The target is a heavy-metal-associated domain-containing protein from Microbacteriaceae.

Target sequence: MQTQFTIAGMHCAHCEGRIQREVGAIEGVSEVSSDYRTGIVIVTSAKTVPTVAFAAAVDEAGYDLLDV

Starting nanobody, numbered sequentially along the chain, as is the target: QVQLVESGGGLVQAGGSLRLSCAASGATASLRIITWFRQAPGKEREFVAAVVLRSGFTTYLPSVKGRFTISRDNAKNTVYLQMSSLKPEDTAVYYCGGARRARGDEAGDYDYWGQGTQVTVSS

This is the structural model for those sequences.
Amino acid sequence: MQTQFTIAGMHCAHCEGRIQREVGAIEGVSEVSSDYRTGIVIVTSAKTVPTVAFAAAVDEAGYDLLDV
Amino acid sequence: QVQLVESGGGLVQAGGSLRLSCAASGATASLRIITWFRQAPGKEREFVAAVVLRSGFTTYLPSVKGRFTISRDNAKNTVYLQMSSLKPEDTAVYYCGGARRARGDEAGDYDYWGQGTQVTVSS
Repeated sequence: MQTQFTIAGMHCAHCEGRIQREVGAIEGVSEVSSDYRTGIVIVTSAKTVPTVAFAAAVDEAGYDLLDV
Repeated sequence: QVQLVESGGGLVQAGGSLRLSCAASGATASLRIITWFRQAPGKEREFVAAVVLRSGFTTYLPSVKGRFTISRDNAKNTVYLQMSSLKPEDTAVYYCGGARRARGDEAGDYDYWGQGTQVTVSS
């Protein structure tokens, strides 16, 4: 299944490594796709990931989770 | 070495309001997320709301969204849960849980816990 969210503070391609590492470490996550130009992150997972887990991972990466 | 202490519970009639407090002390610089859980008799602890202390980002159990508000006062190392439009099904012991690295919305994902505060909502 896929979940999409937007973050603030990611402004270069090299910066994507942090979000991909932190979100990718969440249990059940198999793929993380990000676009530094838009701040959009798309996550592929085997199970529903609670929003608080995304919020924690985004904070660990140093970014702010924007929920629209 | 973090201590969490809940307060503000009590007996309230349906439709009423309460504000719970979670005061953190000790090595609080390591806390990144504080979360409220609740546990009714015979049930497991249920996620209610969480706040990311740095950014202020909040998330809620769907059944309480719009009725409960979690907030933080970092200067006081305190997190609040403002509960409004209370229903008998909100009756539970409310716990605050804290984590350096919260991994999810289950009780096992949190490192520090308070002793809980009872909320009883009468009809």

All structures and binding outcomes here are predictions, untested by experiment.

The first design changes binder Arg32 to Asn in CDR1, and computed binding goes down sharply. Arginine forms salt bridges with target Asp59 and Glu60, whereas asparagine makes only a hydrogen bond to Asp59. Binder Arg54 also draws closer to that aspartate, giving up target Asp64 and the Tyr63 backbone. Asparagine may be too short to serve here without disturbing its neighbours. The starting design remains the incumbent, the best so far and the basis for the next replacement.

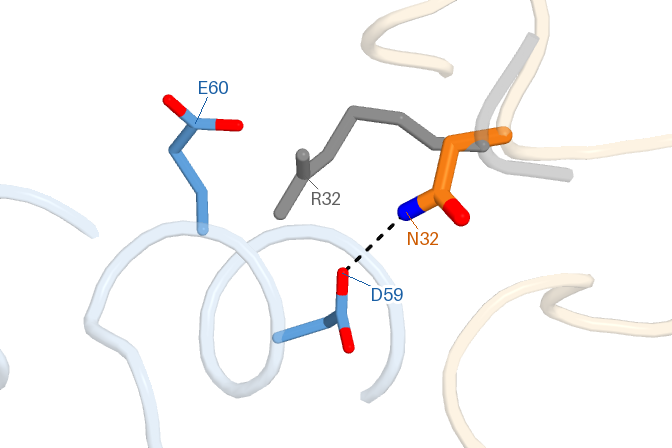
Binder Arg32 to Asn beside target Asp59 and Glu60, with the old side chain gray, the new one orange and target residues blue. Throughout, dashed lines are the polar contacts of just the one model drawn; the text goes by what most predictions agree on, which may be fewer bonds.

Ile33 to Leu in CDR1, together with Gly104 to Thr in CDR3, greatly underperforms the incumbent in silico. Isoleucine rests against target Val52 and Ala56, but leucine keeps only Val52. Threonine, like the glycine before it, merely grazes the target. Either the altered branching at 33 or reduced loop flexibility at 104 could be responsible.

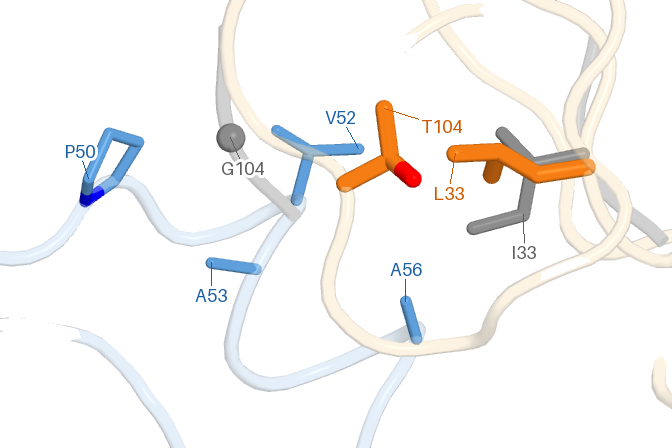
Binder Ile33 to Leu and Gly104 to Thr, with target Pro50, Val52, Ala53 and Ala56.

With Arg100 to Tyr and Arg101 to His in the binder's CDR3, computed binding goes down. Position 100 only brushes target Glu60 with either side chain. Arg101 forms a salt bridge with that glutamate, while histidine, shorter and mostly neutral, simply lies against it. The lost charge pair is a plausible cause, although the two replacements cannot be separated.

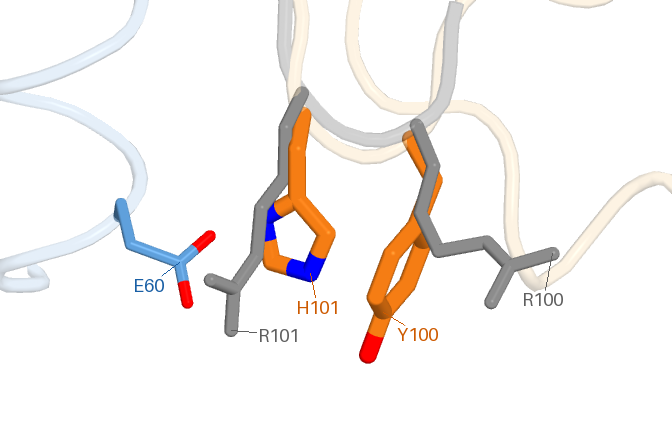
Binder Arg100 to Tyr and Arg101 to His, shown with target Glu60.

Changing Asp105 to Tyr, also in CDR3, sends computed binding far down. The ring keeps the aspartate's contact with target Pro50, reaches Val52 and hydrogen-bonds to the Thr51 backbone, and binder Ser55 gains contact with target Asp64. However, binder Phe47 and Ala50 both lose their hold on target Val52. A bulky side chain can add contacts of its own while apparently displacing more useful ones.

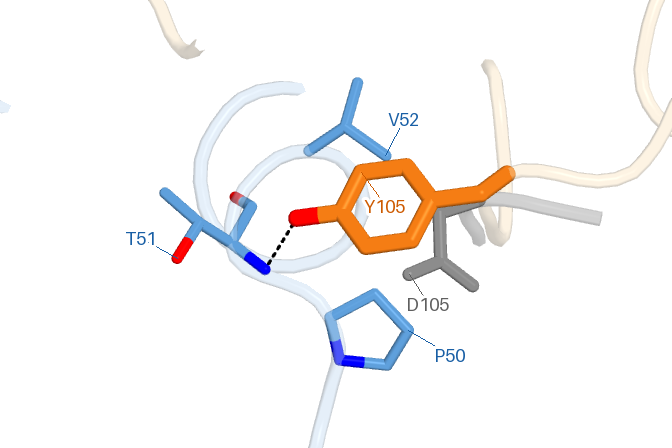
Binder Asp105 to Tyr near target Pro50, Thr51 and Val52.

A design combining Val52 to Thr and Ser55 to Tyr in the binder's CDR2 underperforms by a wide margin in silico. In the incumbent, this valine sits against target Ala55 and Asp59, and the serine scarcely reaches target Asp64. The variant cannot be placed reliably, so its contacts are unknown. A hydroxyl in a packed position or a large ring at the rim could each be costly.

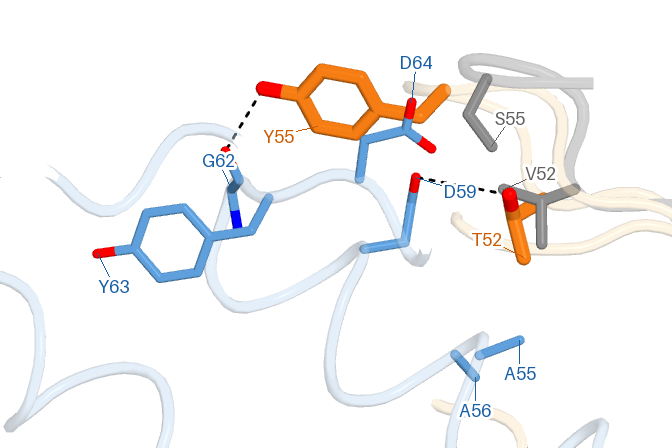
Binder Val52 to Thr and Ser55 to Tyr, with target residues including Ala55, Asp59 and Asp64.

Arg54 to Lys in CDR2 comes with Tyr110 to Phe in CDR3, and computed binding falls steeply. Arg54 bridges target Asp59 and Asp64 and hydrogen-bonds to the Tyr63 backbone, while Tyr110 only skims target Val52. No dependable complex emerges for the variant. Lysine preserves the charge but probably cannot serve as many partners as arginine's broad guanidinium group, though the replacement at 110 may also contribute.

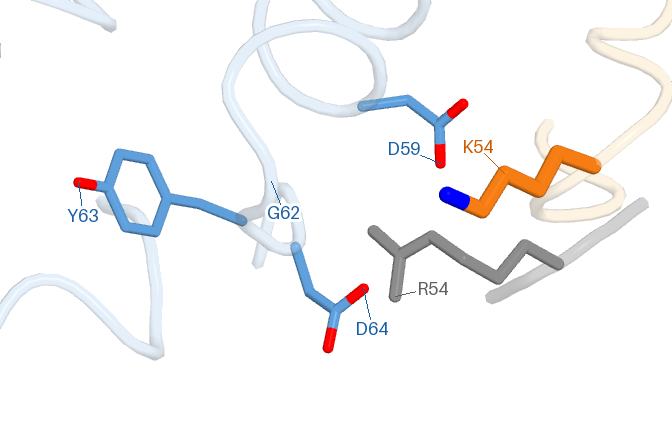
Binder Arg54 to Lys among target Asp59, Gly62, Tyr63 and Asp64.

In the binder's framework, Thr59 to Phe strongly underperforms in silico. Phenylalanine retains threonine's contacts with target Thr51 and Val52 and adds Ala55. Around it, binder Ala50 comes away from target Val52, binder Val52 from target Ala55, and binder Phe57 from target Thr51. The ring seems to act as a wedge in a patch that smaller side chains already fill.

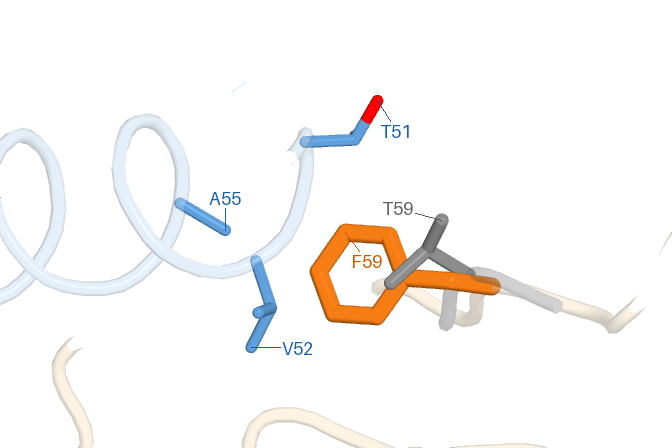
Binder Thr59 to Phe beside target Thr51, Val52 and Ala55.

Pairing Gly104 to Asp with Tyr110 to Phe in CDR3 brings a large drop in computed binding. Both original residues are marginal to the interface, the glycine near target Pro50, Val52 and Ala53 and the tyrosine near Val52. The variant's position on the target is uncertain, so contacts cannot explain the loss.

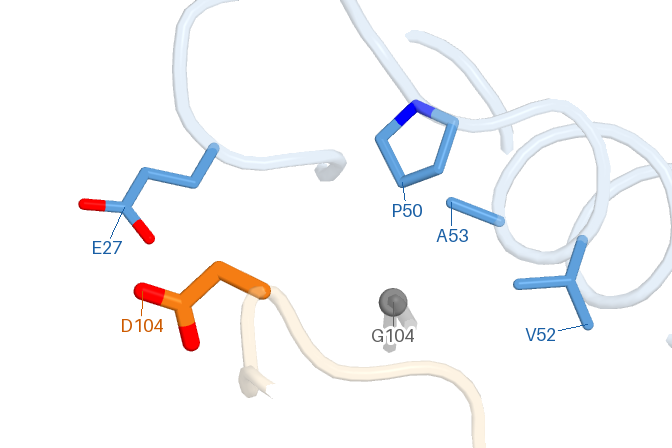
Binder Gly104 to Asp, with the variant laid onto the incumbent's pose near target Pro50, Val52 and Ala53.

On its own, binder Gly104 to Asp also underperforms heavily in silico, so this replacement needs no help from Phe110 to do damage. Aspartate settles against target Pro50, where glycine makes only a glancing approach. That added contact does not account for the result. Perhaps the loop needs glycine's backbone freedom, or has little room for a side chain, which would also fit the earlier threonine design.

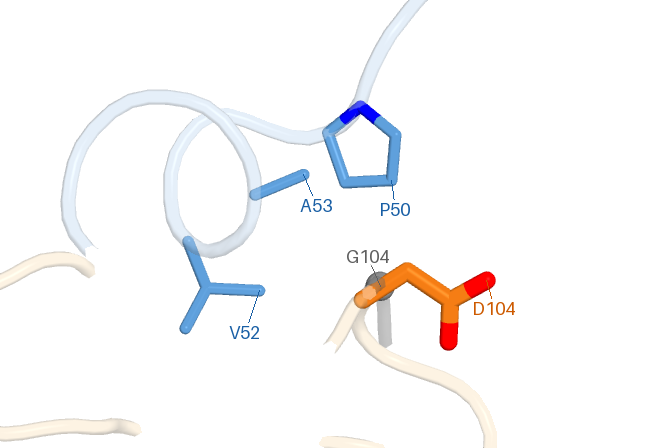
Binder Gly104 to Asp next to target Pro50, Val52 and Ala53.

With Ala102 to Val and Arg103 to Ala in CDR3, computed binding goes up. Position 102 stays in faint contact with target Ala56. Arg103 just reaches target Ala53, while the alanine lies lightly against Val52, Ala53 and Ala56. These small differences explain little, but compact nonpolar side chains may suit this nonpolar stretch of helix better than a long charged one. Neither replacement can be credited alone, and both pass into the new incumbent.

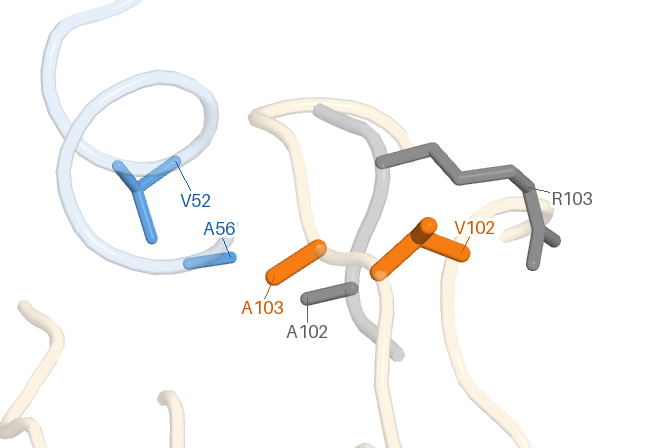
Binder Ala102 to Val and Arg103 to Ala, with target Val52 and Ala56.

The design carrying binder Arg32 to Lys and Arg101 to Phe underperforms this incumbent in silico. Lysine keeps the salt bridge to target Glu60 but loses the one to Asp59. Arg101, which in the incumbent now pairs with both target Glu22 and Glu60, gives way to a ring that hardly meets Ala56 and Glu60. Weaker engagement of this acidic patch is the likely cost, shared in unknown proportion between the replacements.

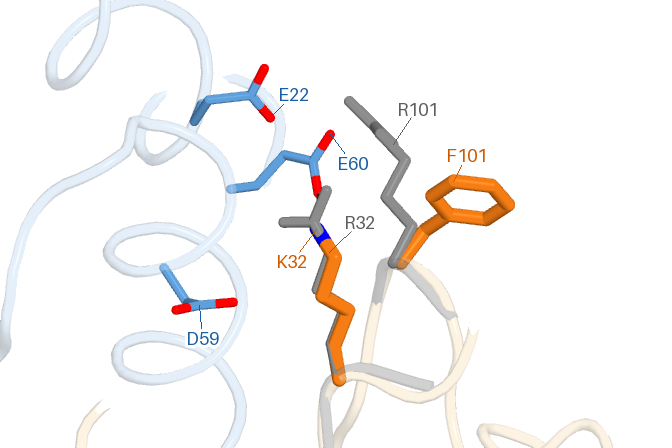
Binder Arg32 to Lys and Arg101 to Phe, with target Glu22, Asp59 and Glu60.

Ile33 to Thr in CDR1 takes computed binding down a long way. The incumbent's isoleucine presses on target Ala56, whereas threonine only brushes Val52 and Ala56. Binder Phe47 loses target Val52, and binder Arg101 loses its bridge to target Glu22. New packing, of binder Arg54 on target Asp59 and binder Val102 on target Ala53 and Ala57, does not compensate. Position 33 appears to need hydrophobic bulk of a particular shape.

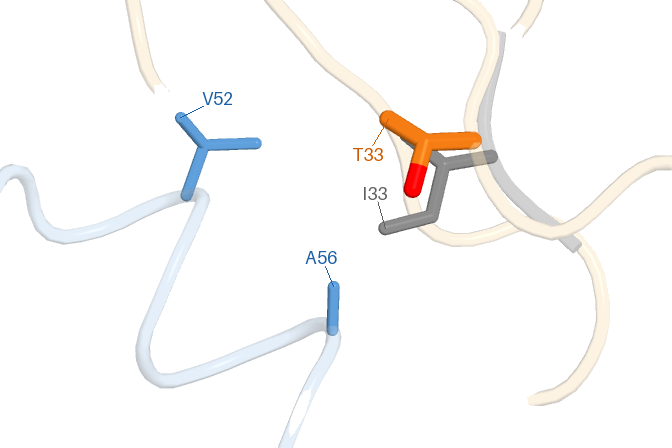
Binder Ile33 to Thr facing target Val52 and Ala56.

Arg32 to Gln in CDR1 outperforms the incumbent in silico. The salt bridges to target Asp59 and Glu60 disappear, but glutamine hydrogen-bonds to Asp59 and to the Ala56 backbone, and also nestles against Ala56. Binder Ile33 regains target Val52, while binder Ala50 loses it and binder Val52 loses target Ala55. Glutamine is one methylene longer than asparagine, which may let its amide reach both partners, so fit seems to matter more here than charge. The replacement is carried forward.

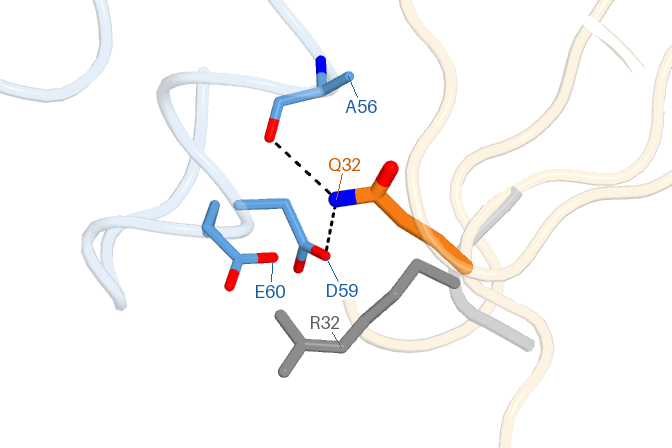
Binder Arg32 to Gln alongside target Ala56, Asp59 and Glu60.

After the CDR2 replacement Phe57 to Gly, computed binding plunges. The phenyl ring covers target Thr51, Ala55 and Leu65, and without it no trustworthy arrangement of the complex is found. Glycine presumably leaves this surface exposed and may also loosen the binder's loop.

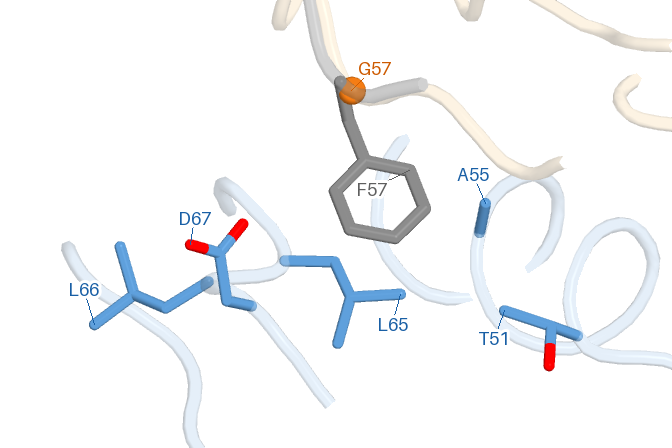
Binder Phe57 to Gly, with the variant laid onto the incumbent's pose near target Thr51, Ala55 and Leu65.

Making binder Gln32 to Ala and Arg101 to Ser together lowers computed binding. Alanine loses both of glutamine's hydrogen bonds and only grazes target Asp59. Serine gives up the salt bridge to target Glu22 and the close packing on Glu60. Binder Ala50 and Val52 recover their contacts with target Val52 and Ala55 respectively, but this seems too little to offset shortening two polar side chains.

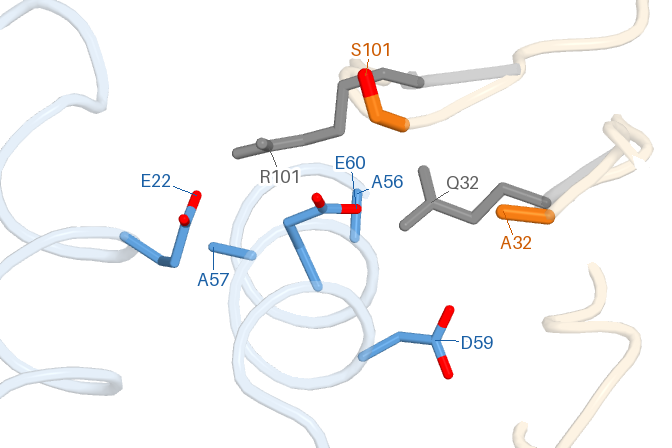
Binder Gln32 to Ala and Arg101 to Ser, with target residues including Glu22, Ala56, Asp59 and Glu60.

The design with Ile33 to Tyr in CDR1 underperforms severely in silico. Isoleucine fits against target Val52 and Ala56, while the tyrosine variant has no well-defined placement. Its ring is probably too large for the space, which together with the leucine and threonine designs suggests a narrow tolerance for size and shape.

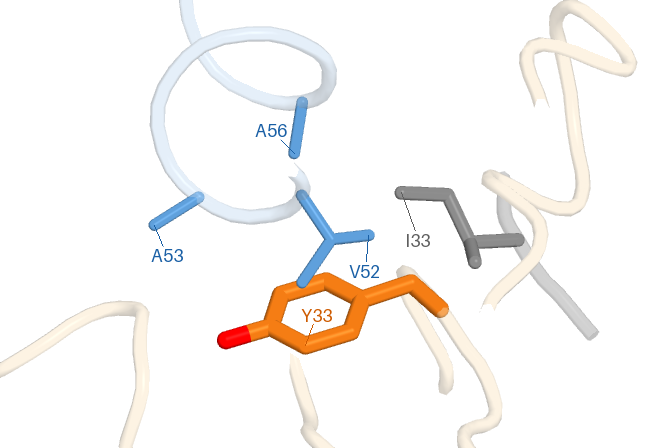
Binder Ile33 to Tyr near target Val52, Ala53 and Ala56.

The best design overall carries Arg32 to Gln, Ala102 to Val and Arg103 to Ala. It outperforms the starting nanobody in silico, and its interface is predicted with confidence.

Final sequence: QVQLVESGGGLVQAGGSLRLSCAASGATASLQIITWFRQAPGKEREFVAAVVLRSGFTTYLPSVKGRFTISRDNAKNTVYLQMSSLKPEDTAVYYCGGARRVAGDEAGDYDYWGQGTQVTVSS

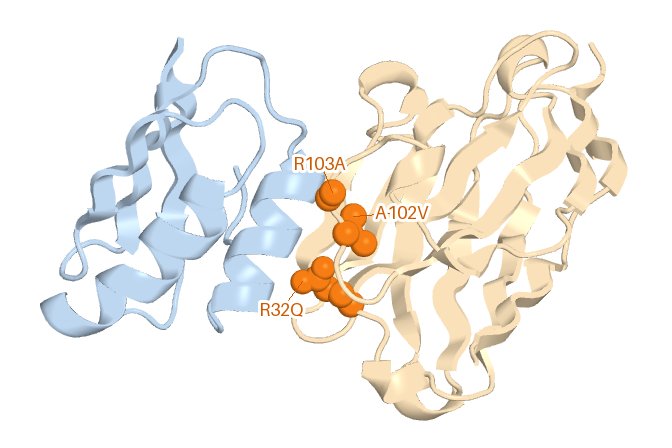
The whole final complex, with the target pale blue, the binder pale orange and the side chains that differ from the start as orange spheres.

The predictions favor a binder that fits closely over the largely nonpolar helical face formed by target Thr51, Val52, Ala55 and Ala56. Binder Ile33, Phe47, Phe57 and Thr59 carry this packing. The preferred side chains are a branched hydrophobe, specifically isoleucine, at 33, an aromatic ring at 57 that also reaches target Leu65, and something small at 59. In CDR3, the models favor Val102 and Ala103 as a pair, followed by glycine at 104.

Along the target's acidic border, they favor long polar side chains. Binder Arg54 spans target Asp59 and Asp64, and binder Arg101 pairs with target Glu22 while lying against Glu60, although neither arginine is tested by a lone replacement. At binder position 32, a neutral glutamine that reaches target Asp59 and the Ala56 backbone is preferred to arginine. The replacements to avoid, on these predictions, are aromatic rings at binder positions 33, 59 and 105, a short polar residue at 32 or 33, aspartate at 104, and removal of the ring at 57.